# Nanobody variants against a bacterial rhodanese domain-containing protein

The target was a rhodanese domain-containing protein from bacteria.

Target sequence: MTGDISREELKAKMGRGDEFVLVDALSSEHYGSSHLPGATNLPYEFVDEAESLLPDKDAEIVVYCMNVDCEASTEEARELEGMGYRNVRHYAEGKQDWMRAGLPVEGKRASERSRL

Starting nanobody, numbered sequentially along the chain: EVQLVESGGGLVQPGGSLRLSCAASGFTFGDYAMSWVRQAPGKGLEWIGRIGRRSSPNYNPSLKSLVTISRDNSKNTLYLQMNSLRAEDTATYYCARNAPITEFSIEAMLRALDYWGQGTTVTVSS

Here is the predicted structure of the unmutated complex.
Amino acid sequence: MTGDISREELKAKMGRGDEFVLVDALSSEHYGSSHLPGATNLPYEFVDEAESLLPDKDAEIVVYCMNVDCEASTEEARELEGMGYRNVRHYAEGKQDWMRAGLPVEGKRASERSRL
Amino acid sequence: EVQLVESGGGLVQPGGSLRLSCAASGFTFGDYAMSWVRQAPGKGLEWIGRIGRRSSPNYNPSLKSLVTISRDNSKNTLYLQMNSLRAEDTATYYCARNAPITEFSIEAMLRALDYWGQGTTVTVSS
Repeated sequence: MTGDISREELKAKMGRGDEFVLVDALSSEHYGSSHLPGATNLPYEFVDEAESLLPDKDAEIVVYCMNVDCEASTEEARELEGMGYRNVRHYAEGKQDWMRAGLPVEGKRASERSRL
Repeated sequence: EVQLVESGGGLVQPGGSLRLSCAASGFTFGDYAMSWVRQAPGKGLEWIGRIGRRSSPNYNPSLKSLVTISRDNSKNTLYLQMNSLRAEDTATYYCARNAPITEFSIEAMLRALDYWGQGTTVTVSS
């Protein structure tokens, strides 16, 4: 069962240096443009590649996509749980919420954002 | 040893349909994503699409409306259904097995193809 994580909890985990895997469920094009710091890309349509990208099924995994209307991260989290991943969290408000809060991103457009 | 053998190619008239098959052996077919790739005469490789272990297909956007990829794991067989064929669809069509991937661009998909069939030729001509 997917458990939600807030922006502030995710930010705190990153600030503490917690060990977890951050997963961007968007397309490779969206990921390349911008993504949360340290995120790995696993587009939902390629969720069958999860075991090669996420070999530790006990790892804490946080999945996000664009915003609350984006179903990809919800569905990806459910698929991962069905594959045996035991500690999956969902950042439902996603990349849009992160960027609107002024938090840093990585990717081709990150230099444009860093000027803000 | 891994073997992939395509069949079903041949001559077809414009507007026609064709179903290609790929018989797989020498590995656990259900554990791998599988791809179709084509190469028109004098052109480079064009990735058509793949179908994952969970039978969810992904397509090259330029070809999505023309093709359907499916698999029958009980028969170790991959399929490509092509409809409304045109002269520009004349090509050699290859079945290939996907190695695990960490990048999801079309270029990365092509780089991830570790075993290839010999190809089957489709000619679209009146």

Nothing here was measured experimentally; both the structures and the effects on binding are computational predictions.

## The CDR2 and CDR3 margins

The first mutant, S56I in the nanobody's CDR2, was predicted to stabilize the complex. Ser56 had made no consistent contact, whereas Ile56 lay against Tyr44 and Glu45 in a target loop. Nearby, the hydrogen bond to the target's Glu45 backbone passed from binder Asn58 to Arg50, and binder Arg53 settled against target Asp48. The larger, nonpolar side chain probably helped by covering surface that serine could not reach. This mutant became the incumbent.

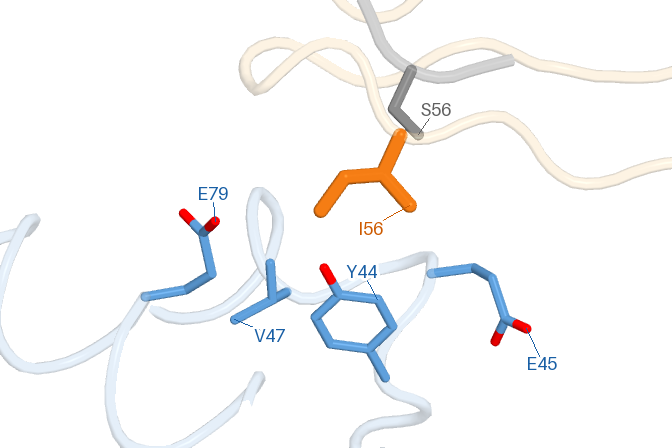
S56I beside target Tyr44 and Glu45, with the old side chain in gray, the new one in orange and target residues in blue. Here and below, any dashes link polar atoms that lie close in one sampled model; the text follows the consensus of the predictions, so the two can differ.

P100H, in CDR3, left predicted binding essentially unchanged. Pro100 had only grazed target Glu49 and Ser52, and the histidine formed a hydrogen bond to Glu49. A polar contact at the margin may do little more than repay the cost of displacing water. The incumbent kept its proline.

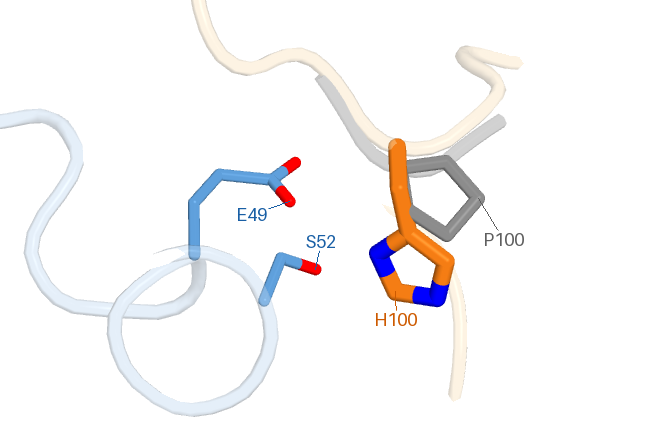
P100H near target Glu49 and Ser52.

## Around target Phe46 and its acidic neighbors

The CDR2 triple mutant R50D, R54H and N58H ranked far worse and was dropped. In the incumbent, Arg50 formed salt bridges with target Asp48 and Glu49, rested on Phe46 and hydrogen-bonded to the Glu45 backbone. Binder Arg54 paired with target Glu79, while binder Asn58 lay against target Glu45 and Phe46. The mutant could not be placed reliably on the target, so its contacts were unknown. An aspartate facing the target's carboxylates was a plausible cause, but the three mutations could not be judged separately.

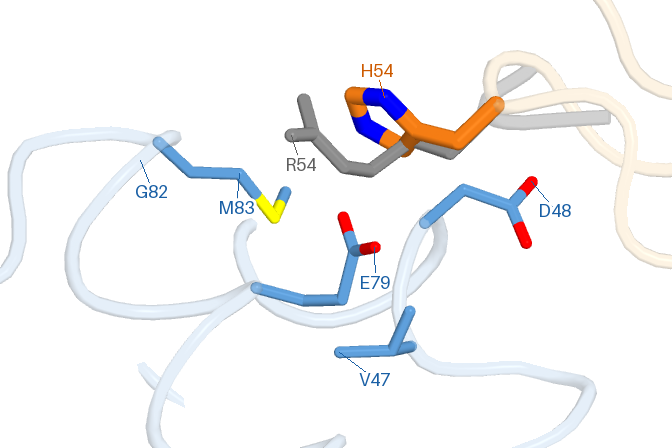
R54H, with the mutant overlaid on the incumbent's pose, near target Asp48, Glu79 and Met83.

Predicted binding was stronger with M109I, in CDR3, and this mutation joined Ile56 in the incumbent. Methionine and isoleucine both leaned on target Phe46, so the contacts alone did not explain the gain. Isoleucine is branched and less flexible, and it may have given up less freedom on settling against the ring.

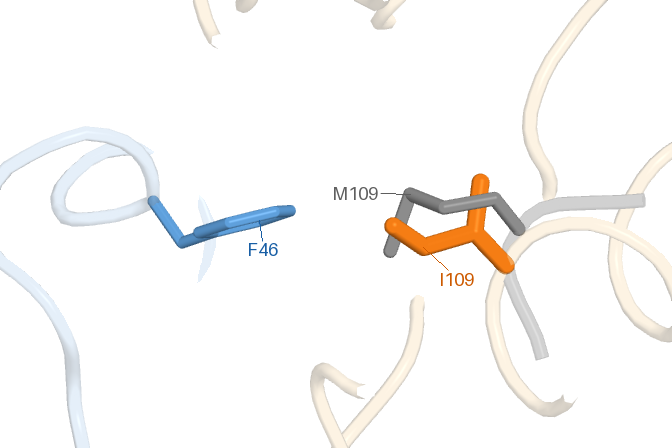
M109I next to target Phe46.

R50K, in CDR2, was predicted to diminish binding. Lysine preserved the contacts with the target's Glu45 backbone and Phe46, along with the salt bridge to Asp48, but lost the bridge to Glu49. Binder Arg53 also lost its salt bridge to target Asp48, and binder Arg54 shifted its packing from that residue to target Glu79. Positive charge alone was apparently insufficient, perhaps because arginine's broad guanidinium group can span neighboring carboxylates more readily than lysine's amine. Arg50 stayed.

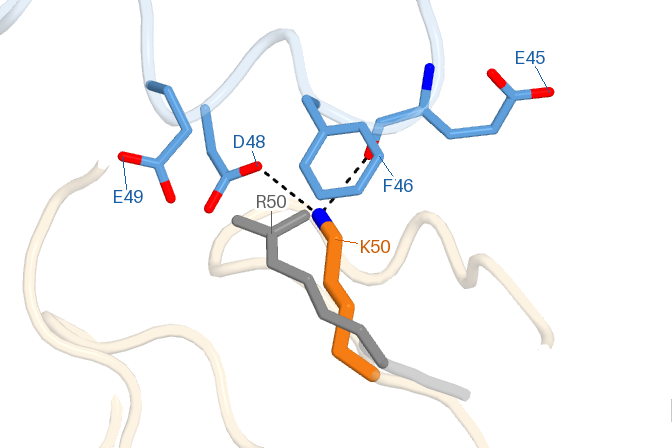
R50K among target Glu45, Phe46, Asp48 and Glu49.

## The nonpolar face of CDR3

With F104L, predicted binding was much weaker. Phe104 had covered a patch formed by target Leu42, Pro43, Phe46, Glu49 and Leu53, where strand, loop and helix meet. Leucine gave up Leu42 and Glu49 and touched target Asn41 and Leu116 instead. Other contacts rearranged too, with binder Thr102 leaving target Leu53 and binder Arg54 leaving target Asp48 and Met83. Since leucine is also hydrophobic, the patch seemed to favor the size and flatness of the phenyl ring, which the incumbent retained.

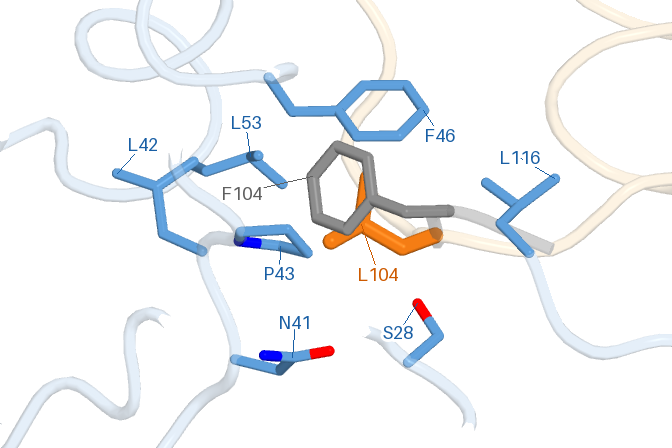
F104L with target Asn41, Leu42, Pro43, Phe46, Leu53 and Leu116.

Combining I101L, F104Y and I109L was predicted to destabilize the complex. Leu101 still lay against target Phe46 and Glu49 but lacked the backbone hydrogen bond that Ile101 had made to Glu49. Tyr104 held on to only Pro43 and Phe46 of the target patch, while Leu109 still met Phe46. Binder Thr102 again lost target Leu53. The tyrosine hydroxyl may have been awkward on a largely nonpolar surface, although either leucine could have contributed. None of these mutations was kept.

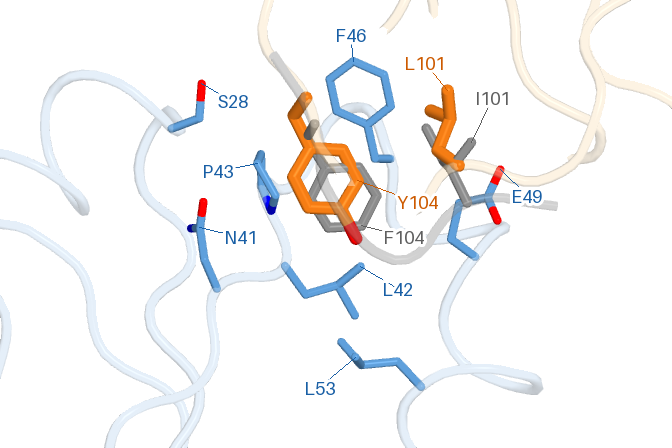
F104Y and I101L near target Leu42, Pro43, Phe46, Glu49 and Leu53.

## Facing target Glu45, Asp48 and Glu49

The mutant carrying G52N and P57L in CDR2 and A99V in CDR3 ranked far worse. Asn52 pressed against target Asp48 and hydrogen-bonded to it, where glycine had merely brushed it. However, binder Arg53 lost its backbone hydrogen bond and packing with that aspartate, and binder Arg54 lost its packing there too. Binder positions 57 and 99 remained in only faint contact with target Glu45 and Glu49, respectively. A side chain at 52 may have displaced its neighbors, but this mutant did not isolate that effect. The incumbent stood.

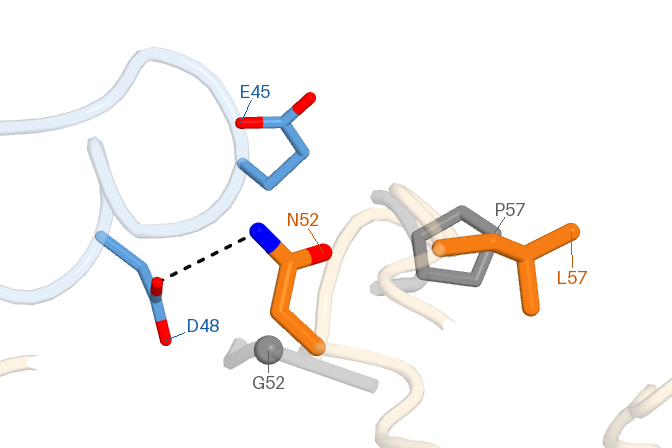
G52N and P57L beside target Glu45 and Asp48.

R50H was predicted to diminish binding sharply and was set aside. Histidine still touched target Phe46, but the salt bridges to Asp48 and Glu49 and the hydrogen bond to the Glu45 backbone were gone. So was the salt bridge from binder Arg53 to target Asp48. Being shorter and mostly neutral, histidine presumably lacked both the reach and the charge that had limited the damage with lysine.

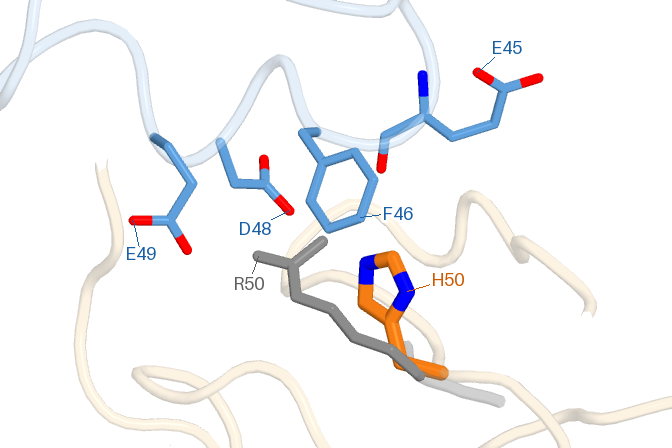
R50H with target Glu45, Phe46, Asp48 and Glu49.

Together, R54L and N58A in CDR2 and S105T in CDR3 were predicted to boost binding, and all three entered the incumbent. Leu54 stayed against target Asp48 but surrendered arginine's salt bridge to Glu79 and contact with Met83. Ala58 sat against target Glu45 and Phe46 as asparagine had, and Thr105, like serine, hardly reached target Ser28. Binder Thr102 gained contact with target Ser52, while binder Arg53 lost its salt bridge to target Asp48 and binder Phe104 lost target Leu53. These changes did not readily explain the improvement, and no single mutation could be credited. They did suggest that the bridge to target Glu79 was dispensable in this setting.

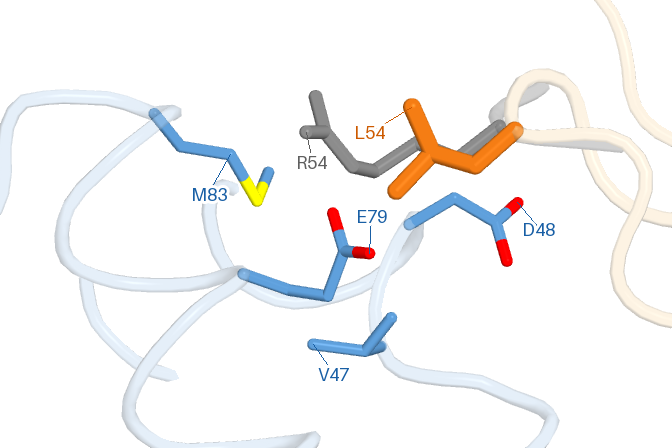
R54L near target Val47, Asp48, Glu79 and Met83.

## Side chains flanking target Phe46

F104H, in CDR3, ranked worse than the incumbent and was not adopted. Histidine maintained contact with target Leu42, Pro43 and Phe46 but lost phenylalanine's contacts with Asn41 and Glu49. Its ring is flat but smaller and more polar, and probably covered this patch less well.

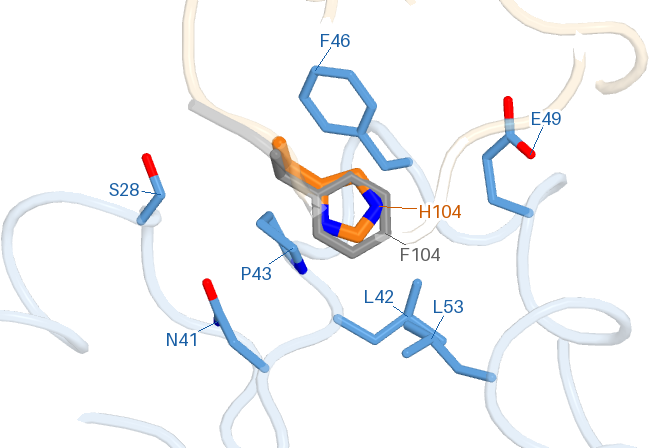
F104H beside target Asn41, Leu42, Pro43, Phe46 and Glu49.

Predicted binding was weaker with A58L, in CDR2, so alanine remained. Both side chains touched target Glu45 and Phe46, leaving no obvious explanation in the contacts. Alanine already reached the target loop, and leucine's extra bulk may have been hard to accommodate there.

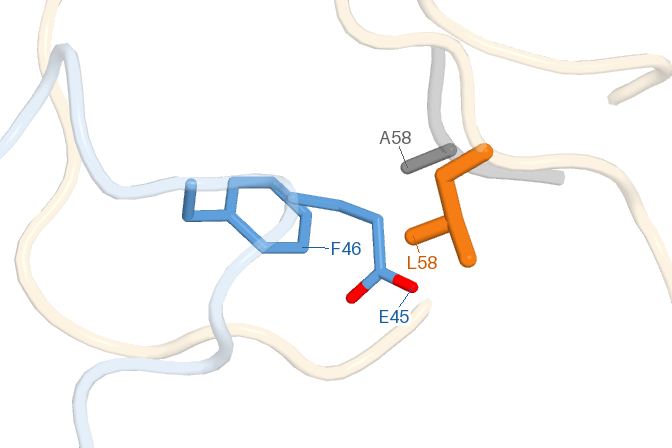
A58L next to target Glu45 and Phe46.

## Along the target's acidic helix

G52R, in CDR2, was predicted to destabilize the complex severely. In place of glycine's glancing contact, arginine lay against target Asp48, hydrogen-bonded to its backbone and formed a salt bridge with Glu49, while binder Arg53 lost its packing on that aspartate. The new contacts looked attractive and did not account for the result. As in the mutant containing Asn52, the loop may have needed glycine's small size or backbone freedom. Gly52 was retained.

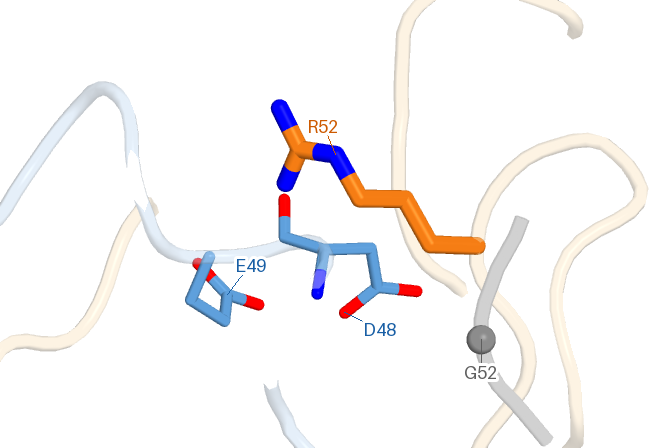
G52R with target Asp48 and Glu49.

The combination of R50V, L54K and T105N ranked far worse and left the incumbent in place. Valine touched target Phe46 but could make none of Arg50's polar side-chain interactions. Lys54 kept leucine's contact with target Asp48, added a backbone hydrogen bond to it and reached target Met83, while Asn105 only skimmed target Ser28. Among other shifts, binder Ile56 lost target Tyr44 and met Asp48. Given the single mutations at position 50, removal of that arginine was the likeliest cause, though the other mutations may have contributed.

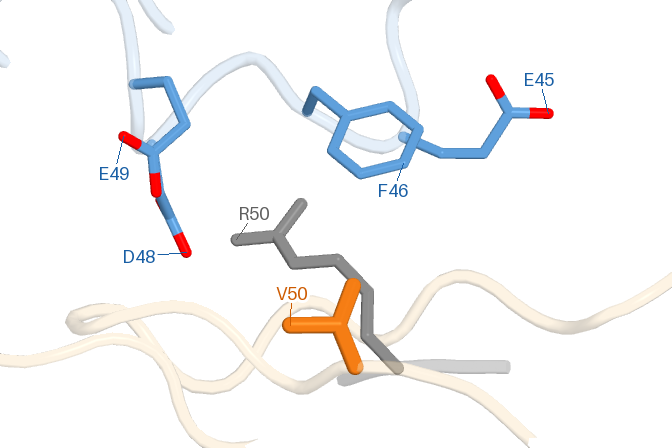
R50V among target Glu45, Phe46, Asp48 and Glu49.

P100N, in CDR3, ranked about level with the incumbent and was not carried forward. Asparagine, like proline, scarcely touched target Glu49 and Ser52. Binder Arg53 regained its salt bridge to target Asp48 without evident benefit. Taken with the histidine mutant, this suggested a tolerant position at the edge of the interface.

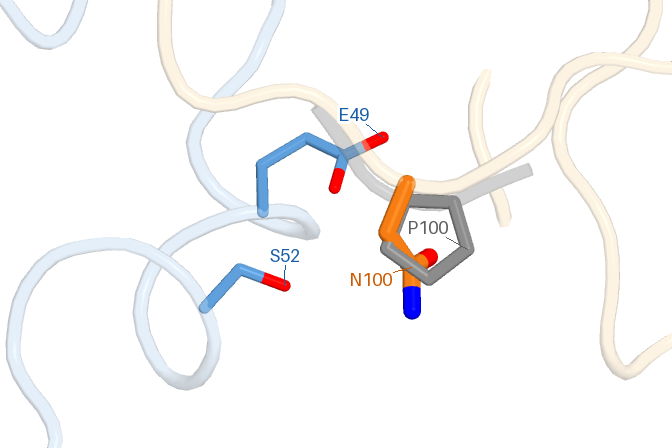
P100N near target Glu49 and Ser52.

## The interface as a whole

The best design carried R54L, S56I, N58A, S105T and M109I. It ranked far better than the starting nanobody, and its interface was predicted with confidence.

Final sequence: EVQLVESGGGLVQPGGSLRLSCAASGFTFGDYAMSWVRQAPGKGLEWIGRIGRLSIPAYNPSLKSLVTISRDNSKNTLYLQMNSLRAEDTATYYCARNAPITEFTIEAILRALDYWGQGTTVTVSS

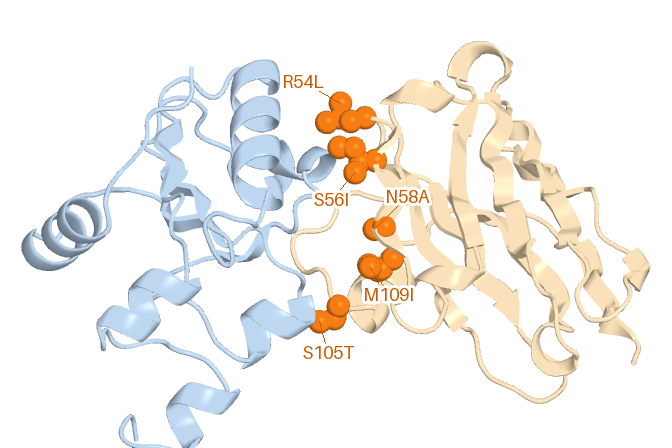
The final complex, with the target in pale blue, the binder in pale orange and side chains that differ from the start as orange spheres.

The predictions favored a binder that surrounded target Phe46 with well-fitted nonpolar groups while pairing with the adjacent Asp48 and Glu49. Binder Arg50 served both purposes, and Phe104 supplied a broad, nonpolar ring for the patch around target Leu42, Pro43 and Phe46. Isoleucine was preferred to serine at binder position 56, against target Tyr44 and Glu45, and to methionine at 109, against target Phe46. Binder Ile101 and Thr102 extended the contact along the target helix. Leu54, Ala58 and Thr105 in the binder were favored as a group, and alanine ranked above leucine at 58.

The predictions argued against replacing binder Arg50 or Phe104, even with similar residues, and against putting a bulky side chain in place of Gly52. Neither substitution at binder position 100 helped. Extra hydrogen bonds or salt bridges to the acidic helix were not enough to improve predicted binding, which was best with the central arginine preserved and closely fitting nonpolar side chains around it.